The target was a NIF system FeS cluster assembly NifU N-terminal domain-containing protein from the Patescibacteria group.

Target sequence: MRGFYGEVILDHYRFPRNRGKIARADFHAEEENDFCGDMVEVSGIVKKGKIKEIKFRGKGCVISQAAASLLTCYAAKKSAAQIKKMGAEDMQKLLGINLSLTRLKCAELSLVTLKKALALKK

Starting nanobody, numbered sequentially along the chain: QVQLQESGGGLVQPGGSLRLSCTASESLSSFFYMGWYRQISGKERELVARIGLKIDFTDYSDSVKGRFTITRDNTKNTVYLQMNSLKRGDTAVYYCNAMLDRGESNEEIWGQGTQVTVSS

Modelled complex:
């Protein structure tokens, strides 16, 4: 819906960046969000302490999928420590909108998944 | 009313360069992001590049990665799109776009567009 989400969210929903899965990834996790019924899987490669490559798969609402696409673009070349510091407000800044509490949970799904993936990395 | 003033379009040969400018009537800190969309004749408007103004990021369409660079100058309330290695397929009207942060409401703002023509 162009008028409600802005062009950036619609672009990332229609043409997601970094969609896919990385075989033999350094980090991987999957989460489901019961508030909006969405699912996001994240996988990636770390080199020299920074995310070298990151991909996502998933299904769900415009917000959760666009947020995952945006986060994977943002997270490239970031360290785990930089990602760990991010919160819901950072996801709003990436999306460029202010969200209700319920929609904010949808926006956070990819971030929660990435943090889980990075925490499980050896 | 917040306005976006675009400049820098024109005619250029394949392989050439142009720099687009978009100046906001407010501080860049008032915006979530600014960027550029383009409309190639007969096609839907598409994202070209976007720069975060409250969180540090850039976002490029695949068709322009490595060739275009978006930057900001806070003192001039201006965002720039440096377009290198231009191709005939880059011919389009380029629109500055911004998302103004109004707290509970957001306001998407568009420039009037500037023509970029890549032709020999």
């Amino acid at each position: 819906m162009r008028g409600f989400y802005g062009e950036v969210i619609l672009d990332h929903y229609r043409f997601p960046r970094n969609r896919g899965k990385i075989a033999r990834a350094d980090f991987h996790a999957e989460e489901e969000n019961d508030f909006c019924g969405d699912m996001v899987e994240v996988s990636g490669i770390v080199k020299k302490g920074k995310i070298k490559e990151i991909k996502f798969r998933g299904k769900g609402c415009v917000i959760s999928q666009a947020a995952a696409s945006l986060l994977t673009c943002y997270a490239a070349k970031k360290s785990a420590a930089q990602i760990k510091k991010m919160g819901a407000e950072d996801m709003q800044k990436l999306l460029g909108i202010n969200l209700s509490l319920t929609r904010l949970k949808c926006a956070e799904l990819s971030l929660v998944t990435l943090k889980k993936a990075l925490a499980l990395k050896k | 009313q917040v306005q976006l003033q675009e400049s820098g379009g024109g005619l250029v040969q394949p392989g050439g360069s142009l720099r687009l400018s978009c100046t906001a009537s407010e501080s860049l800190s008032s915006f979530f992001y600014m960027g550029w969309y383009r409309q190639i004749s007969g096609k839907e408007r598409e994202l070209v590049a976007r720069i975060g103004l409250k969180i540090d990021f850039t976002d490029y369409s695949d068709s322009v990665k490595g060739r275009f660079t978006i930057t900001r100058d806070n003192t001039k309330n201006t965002v720039y799109l440096q377009m290198n290695s231009l191709k005939r397929g880059d011919t389009a009207v380029y629109y500055c776009n911004a998302m103004l942060d109004r707290g509970e409401s957001n306001e998407e703002i568009w420039g009037q567009g500037t023509q970029v023509t890549v032709s020999s």

All structures and binding outcomes described here were predicted by computation rather than measured.

## Trial 1: Asn106Trp

For Asn106Trp, predicted binding was far weaker than for the starting design, which remained the reference. Asn106, in the binder's CDR3, had packed against target Ile97 and hydrogen-bonded to Asn98, both loop residues. Tryptophan kept the packing but lost the bond, and its bulky, largely nonpolar ring probably suited this partly polar site poorly.

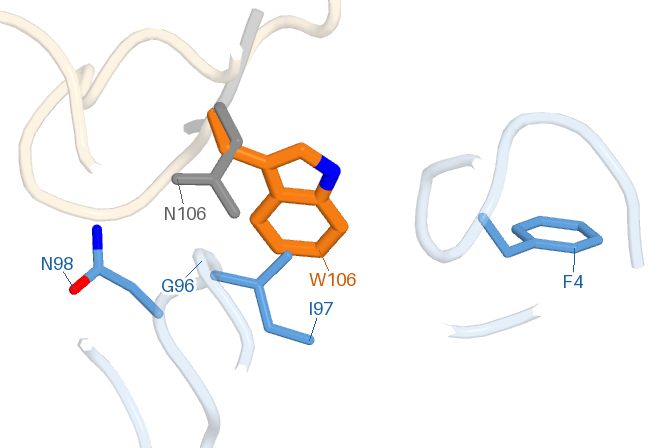
Asn106Trp beside target Ile97 and Asn98, with the old side chain in gray, the new one in orange and target residues in blue. These views use one predicted model apiece and draw its polar contacts as dashes; only those that persist from model to model count as bonds in the text.

## Trial 2: Phe32Thr + Asp56Gln

With Phe32Thr + Asp56Gln, the binder was predicted to grip the target much less well, and neither substitution was kept. Phe32, in CDR1, had lain against target Lys93, Gly96, Ile97 and Asn98. Threonine reached only Gly96, packing against it and bonding to its backbone. Binder Asn106 gained a bond to that same backbone, while binder Asp101 lost its bond to target Asn98. Position 56, in CDR2, only grazed target Tyr74 before and after, so loss of the ring was the likelier cause.

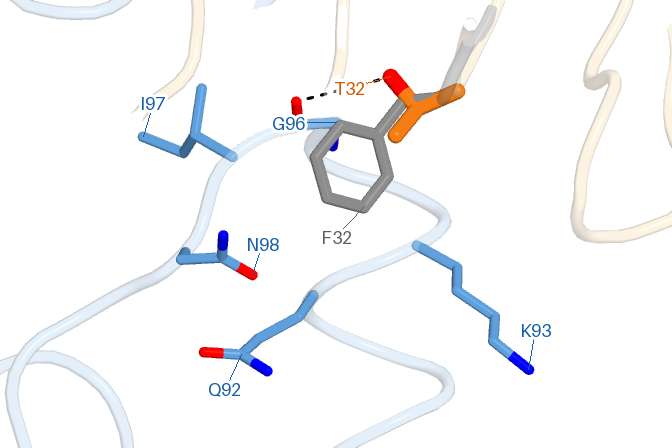
Phe32Thr with target Lys93, Gly96, Ile97 and Asn98.

## Trial 3: Phe32Leu + Met99Pro

Phe32Leu + Met99Pro was predicted to underperform the reference by a wide margin and was discarded. Leucine, although hydrophobic, retained only the contact with target Lys93. In CDR3, Met99 had brushed target Gly6 and Gly96, and proline brushed only the latter. Binder Lys54 also lost its packing on target Lys93, and binder Asp101 and Glu108 lost their hydrogen bonds to the target. Either the missing ring or proline's constraint on the backbone could have been responsible.

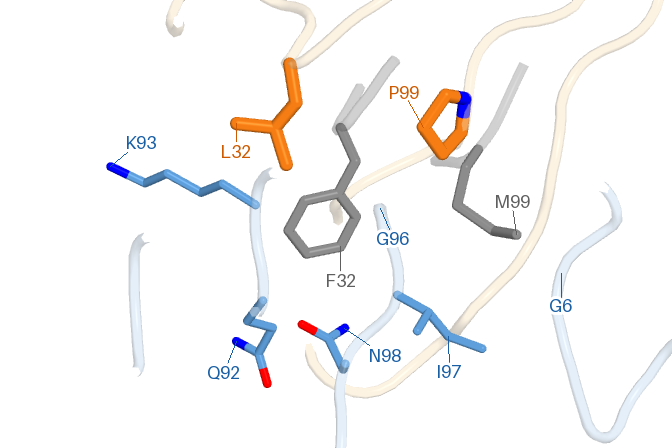
Phe32Leu + Met99Pro with target Gly6, Lys93, Gly96, Ile97 and Asn98.

## Trial 4: Phe32Tyr + Asp101Ser

Predicted binding rose with Phe32Tyr + Asp101Ser, and this variant became the reference. Tyrosine preserved all of phenylalanine's packing and added a hydrogen bond to target Asn98. In CDR3, Ser101 made only slight contact with Asn98, to which aspartate had bonded. A ring bearing a polar hydroxyl plausibly suited this mixed surface, although the gain could not be assigned to either substitution alone.

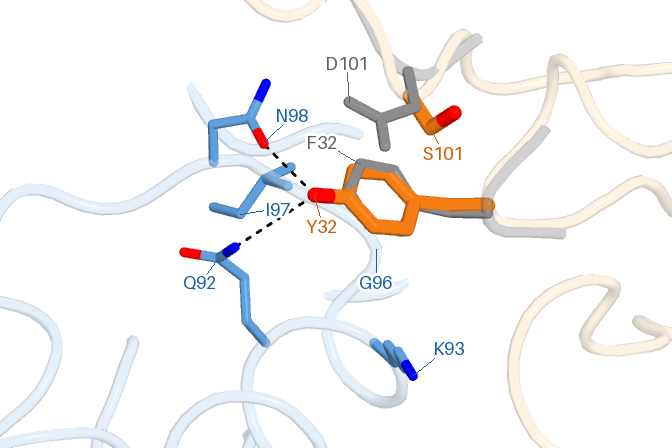
Phe32Tyr + Asp101Ser with target Lys93, Gly96, Ile97 and Asn98.

## Trial 5: Lys54Ser + Glu108Lys

Carrying Lys54Ser + Glu108Lys, the binder held the target less well in the prediction, so the reference stood. In CDR2, serine still packed against target Lys93, as lysine had. In CDR3, Glu108 had bonded to the backbone of target Glu7 despite their like charges, and lysine replaced this arrangement with a salt bridge. The more favorable charge pairing may have been outweighed by the lost backbone bond or by the shorter side chain at position 54.

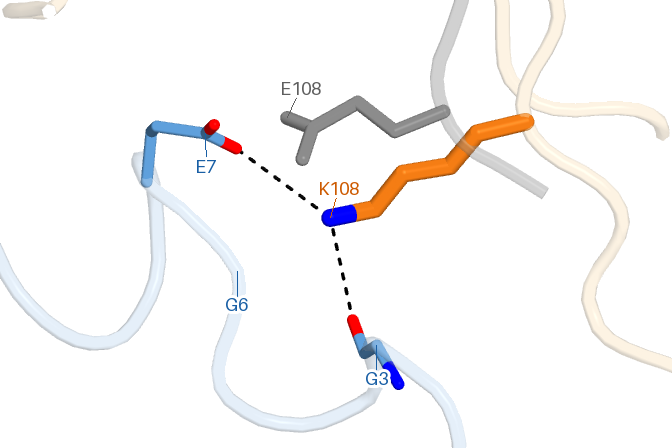
Glu108Lys with target Gly3, Gly6 and Glu7.

## Trial 6: Gly103Ser + Asn106Gln

Gly103Ser + Asn106Gln roughly matched the reference in predicted binding and was not adopted. Within CDR3, Ser103 made a backbone hydrogen bond to target Asn98, which glycine had only skimmed. Gln106 stayed against target Ile97 but lost asparagine's bond to the Asn98 backbone. One bond may have compensated for the other, or glutamine may simply have been similar enough to be tolerated.

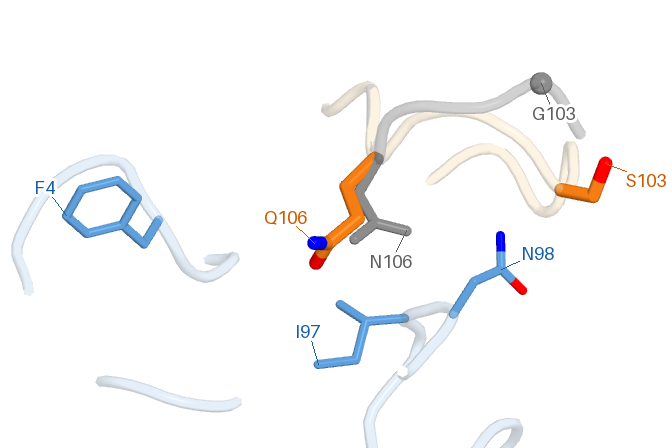
Gly103Ser + Asn106Gln with target Phe4, Ile97 and Asn98.

## Trial 7: Asn106Met

For Asn106Met, computed binding fell sharply, and asparagine was retained. The variant could not be placed reliably on the target, so no new contacts could be compared with asparagine's packing on target Ile97 and bond to the Asn98 backbone. Together with the tryptophan result, this suggested that hydrophobic side chains were poor replacements for an amide here.

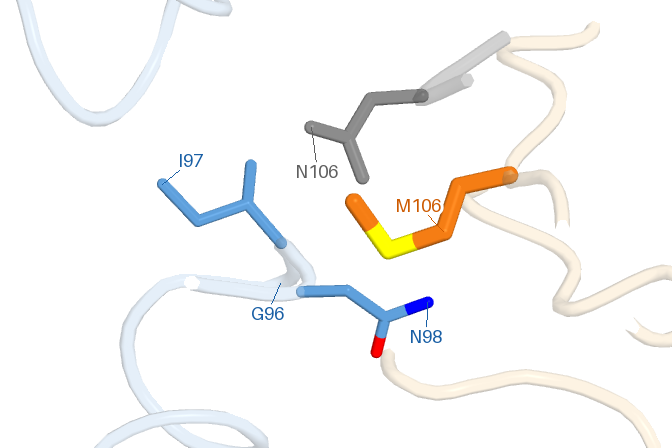
Asn106Met with target Gly96, Ile97 and Asn98.

## Trial 8: Asp59Ser

With Asp59Ser, the modelled grip on the target was about the same, and the reference was unchanged. Asp59, in CDR2, had formed a hydrogen bond with target His12 and a salt bridge with Arg17, while lying near the like-charged Asp11. Serine made no persistent contact. Relief of that repulsion may have offset the lost attractions, or these interactions may have contributed little.

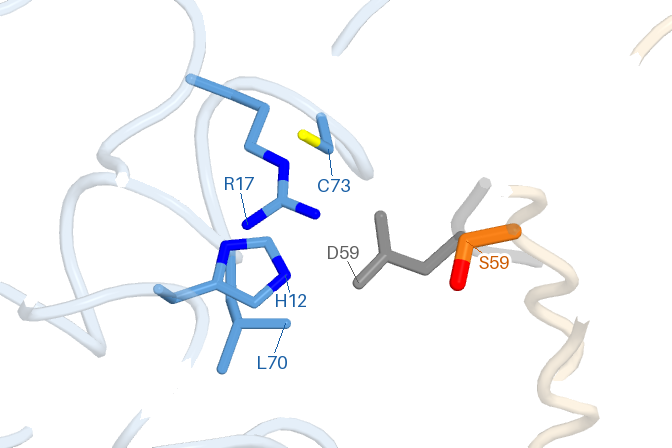
Asp59Ser with target His12, Arg17, Leu70 and Cys73.

## Trial 9: Ser101Gly + Asn106Glu

Ser101Gly + Asn106Glu fell far short of the reference in predicted binding and was dropped. Gly101 lost serine's light contact with target Asn98. Glu106 kept both the packing on target Ile97 and the bond to the Asn98 backbone, and added another bond to Asn98. Elsewhere, binder Tyr32 lost its packing on Ile97, and binder Glu108 was no longer close to target Glu7. These contacts did not readily explain so large a decline, although a more flexible CDR3 or the added charge may have been costly.

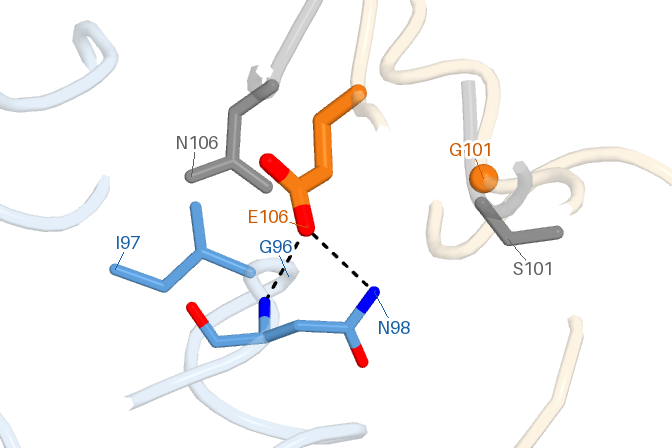
Ser101Gly + Asn106Glu with target Gly96, Ile97 and Asn98.

## Trial 10: Tyr32Ile

For Tyr32Ile, binding was predicted to be much lower, so tyrosine stayed. Isoleucine packed only against target Lys93, giving up Gly96, Ile97 and Asn98. Binder Met99 gained packing on Gly96 and binder Glu104 a backbone bond to Asn98, but binder Glu108 lost its bond to target Glu7. Made alone, this substitution strengthened the inference from threonine and leucine that an aromatic ring was needed to span the site.

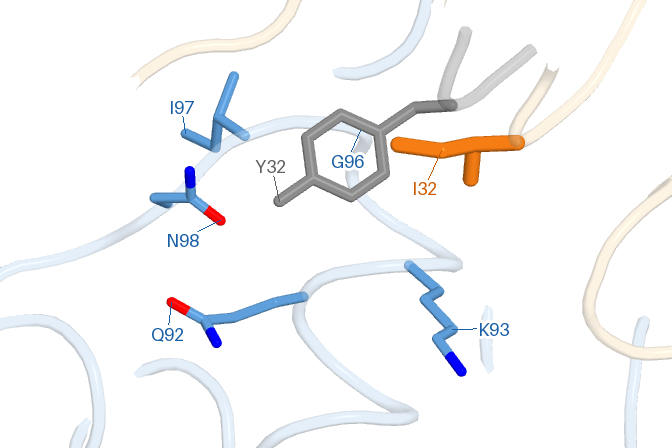
Tyr32Ile with target Lys93, Gly96, Ile97 and Asn98.

## Trial 11: Lys54Val

With Lys54Val, the binder's predicted hold on the target was far poorer, and lysine was kept. Both side chains packed against target Lys93, so the contacts did not explain the loss. Since the serine variant had also declined, lysine's length or charge may have mattered, perhaps to the shape of CDR2.

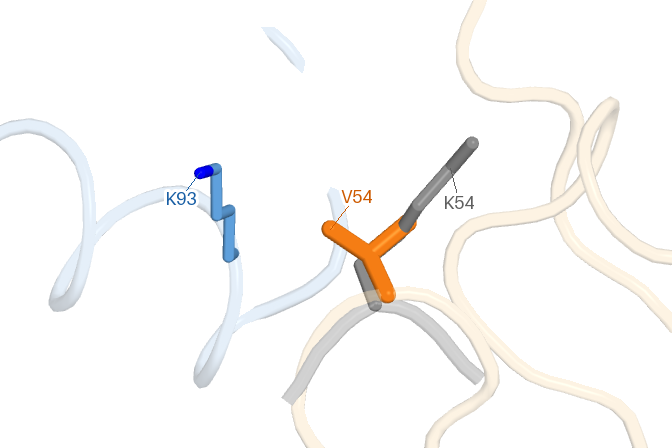
Lys54Val beside target Lys93.

## Trial 12: Met99Arg

Met99Arg was predicted to outperform the reference and replaced it. Where methionine had made only glancing contacts, arginine hydrogen-bonded to the backbones of target Phe4 and Gly96. Binder Ser101 also gained a backbone bond to target Asn98, and binder Glu108 packed against target Glu7. Arginine's long reach and multiple hydrogen-bond donors probably allowed it to bridge these separate target loops through their exposed carbonyls.

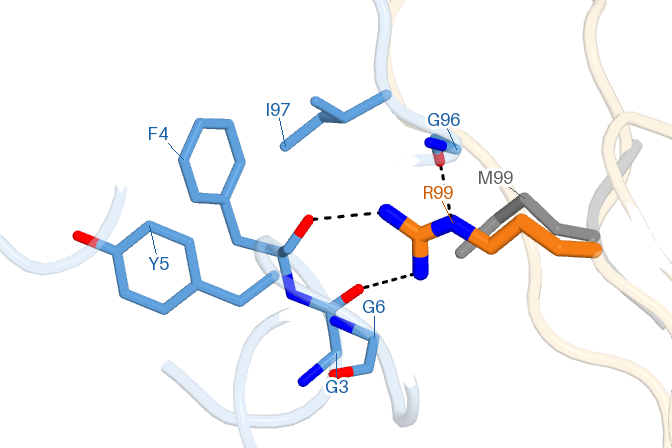
Met99Arg with target Phe4, Tyr5, Gly6 and Gly96.

## Trial 13: Asp59Glu + Ser105Gln

Computed binding was higher for Asp59Glu + Ser105Gln, which became the new reference. Glutamate reproduced aspartate's interactions with target His12 and Arg17 and remained near Asp11. Position 105, in CDR3, had no lasting target contact with either side chain. The one new contact was a bond from binder Arg99 to the backbone of target Tyr5. The benefit may therefore have been indirect, and it could not be traced to one substitution.

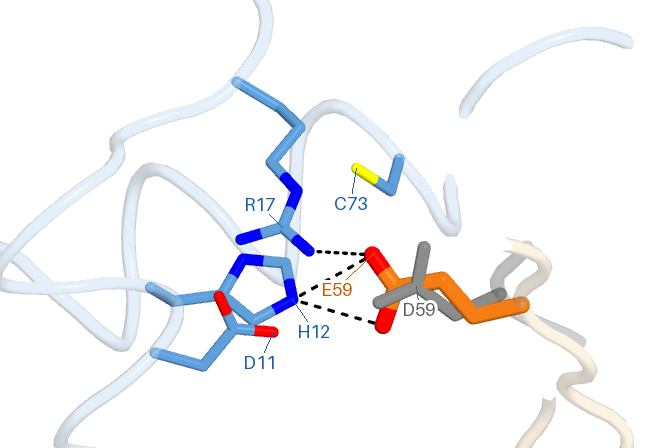
Asp59Glu with target Asp11, His12 and Arg17.

## Trial 14: Ser101Thr

With Ser101Thr, the binder was expected to grip the target about as well as before, and serine was retained. Both residues made a backbone hydrogen bond to target Asn98, which presumably left the extra methyl group with little to affect.

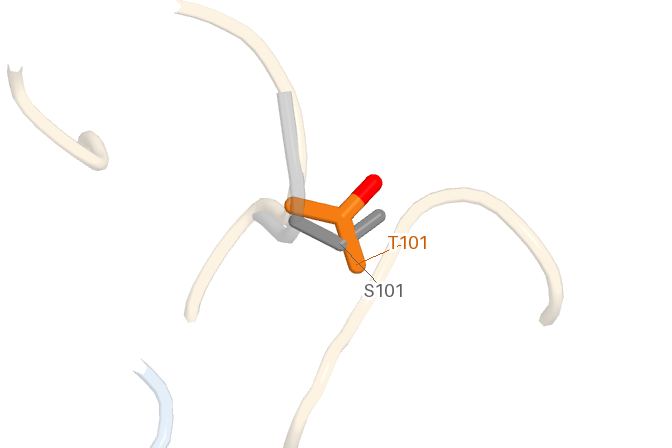
Ser101Thr, with no target residue near enough to be drawn.

## Trial 15: Gln105Met

Gln105Met stood about level with the reference in predicted binding and was not carried forward. Methionine packed against target Phe4, whereas glutamine had made no stable contact, but binder Ile55 lost its packing on target Asp90. The new hydrophobic contact may have been too peripheral to help, or was offset by that loss.

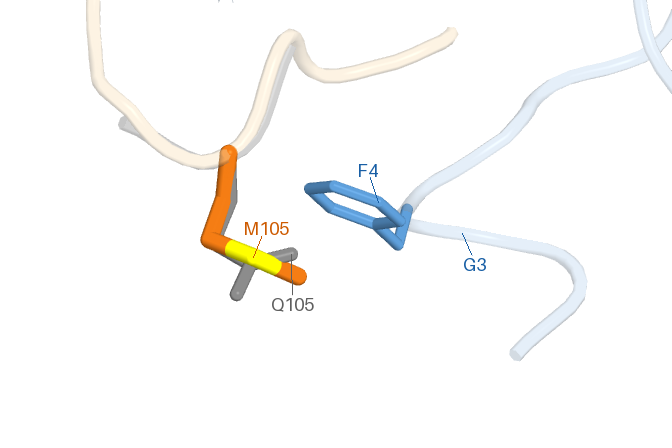
Gln105Met beside target Gly3 and Phe4.

## Trial 16: Phe57Arg + Gly103Val

For Phe57Arg + Gly103Val, predicted binding was far lower, and the reference was kept. Phe57, in CDR2, had rested on a helical patch formed by target Leu70, Cys73, Tyr74 and Leu94, while Gly103 had made a backbone bond to target Asn98. The variant yielded no dependable binding arrangement. A charge on the largely nonpolar patch was a plausible cause, but branched valine could also have distorted CDR3.

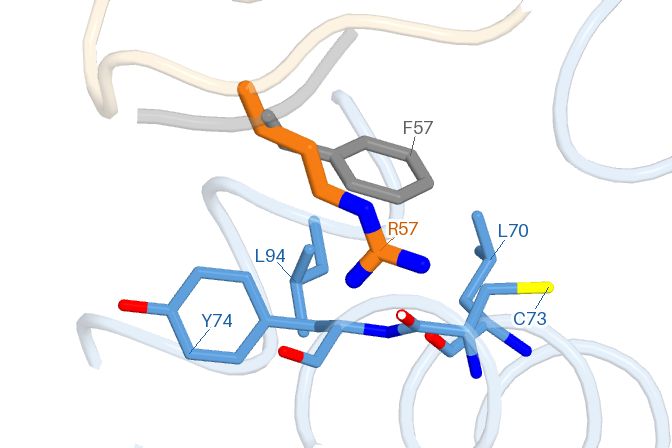
Phe57Arg, with the variant overlaid on the earlier design's pose, beside target Leu70, Cys73, Tyr74 and Leu94.

## The final design and the target's preferences

The best design was that of trial 13, carrying Phe32Tyr + Asp59Glu + Met99Arg + Asp101Ser + Ser105Gln. It was predicted to bind far better than the starting nanobody, with a confidently modelled interface.

Final sequence: QVQLQESGGGLVQPGGSLRLSCTASESLSSFYYMGWYRQISGKERELVARIGLKIDFTEYSDSVKGRFTITRDNTKNTVYLQMNSLKRGDTAVYYCNARLSRGEQNEEIWGQGTQVTVSS

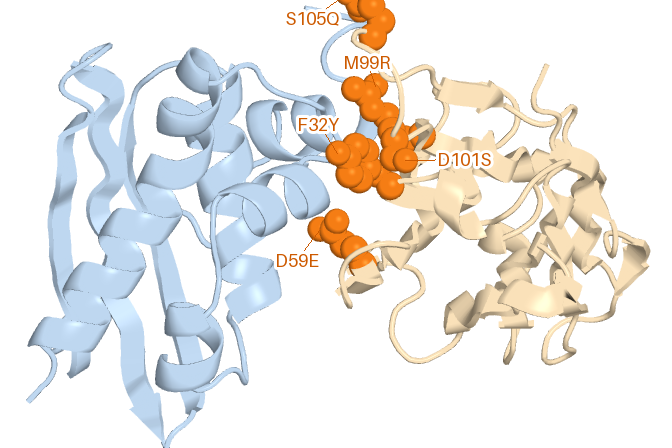
The final complex, with the target in pale blue, the binder in pale orange and side chains that differ from the start as orange spheres.

The predictions favored an aromatic residue at binder position 32, with tyrosine covering target Lys93, Gly96 and Ile97 and bonding to Asn98. They also favored arginine at 99, engaging the backbones of target Phe4, Tyr5 and Gly96, a neutral amide at 106 beside target Ile97 and Asn98, and retention of lysine at 54.

Binder Ile55 and Phe57 supplied hydrophobic packing around target Tyr74 and Leu94, and binder Glu108 bonded to the Glu7 backbone. Binder Tyr33, Tyr37, Arg50 and Trp110 completed the interface, chiefly around target Glu7, Val8 and Asp11. None of these was varied alone, so their requirements remained less certain. Position 59 tolerated serine as well as an acid, 101 accepted serine or threonine, and 105 accepted glutamine or methionine.

The predictions argued against small or aliphatic residues at 32, hydrophobic residues at 106 and valine at 54. Pro99, Gly101, Glu106, Arg57, Val103, Ser54 and Lys108 also warranted caution in the binder, although each had appeared only alongside another substitution.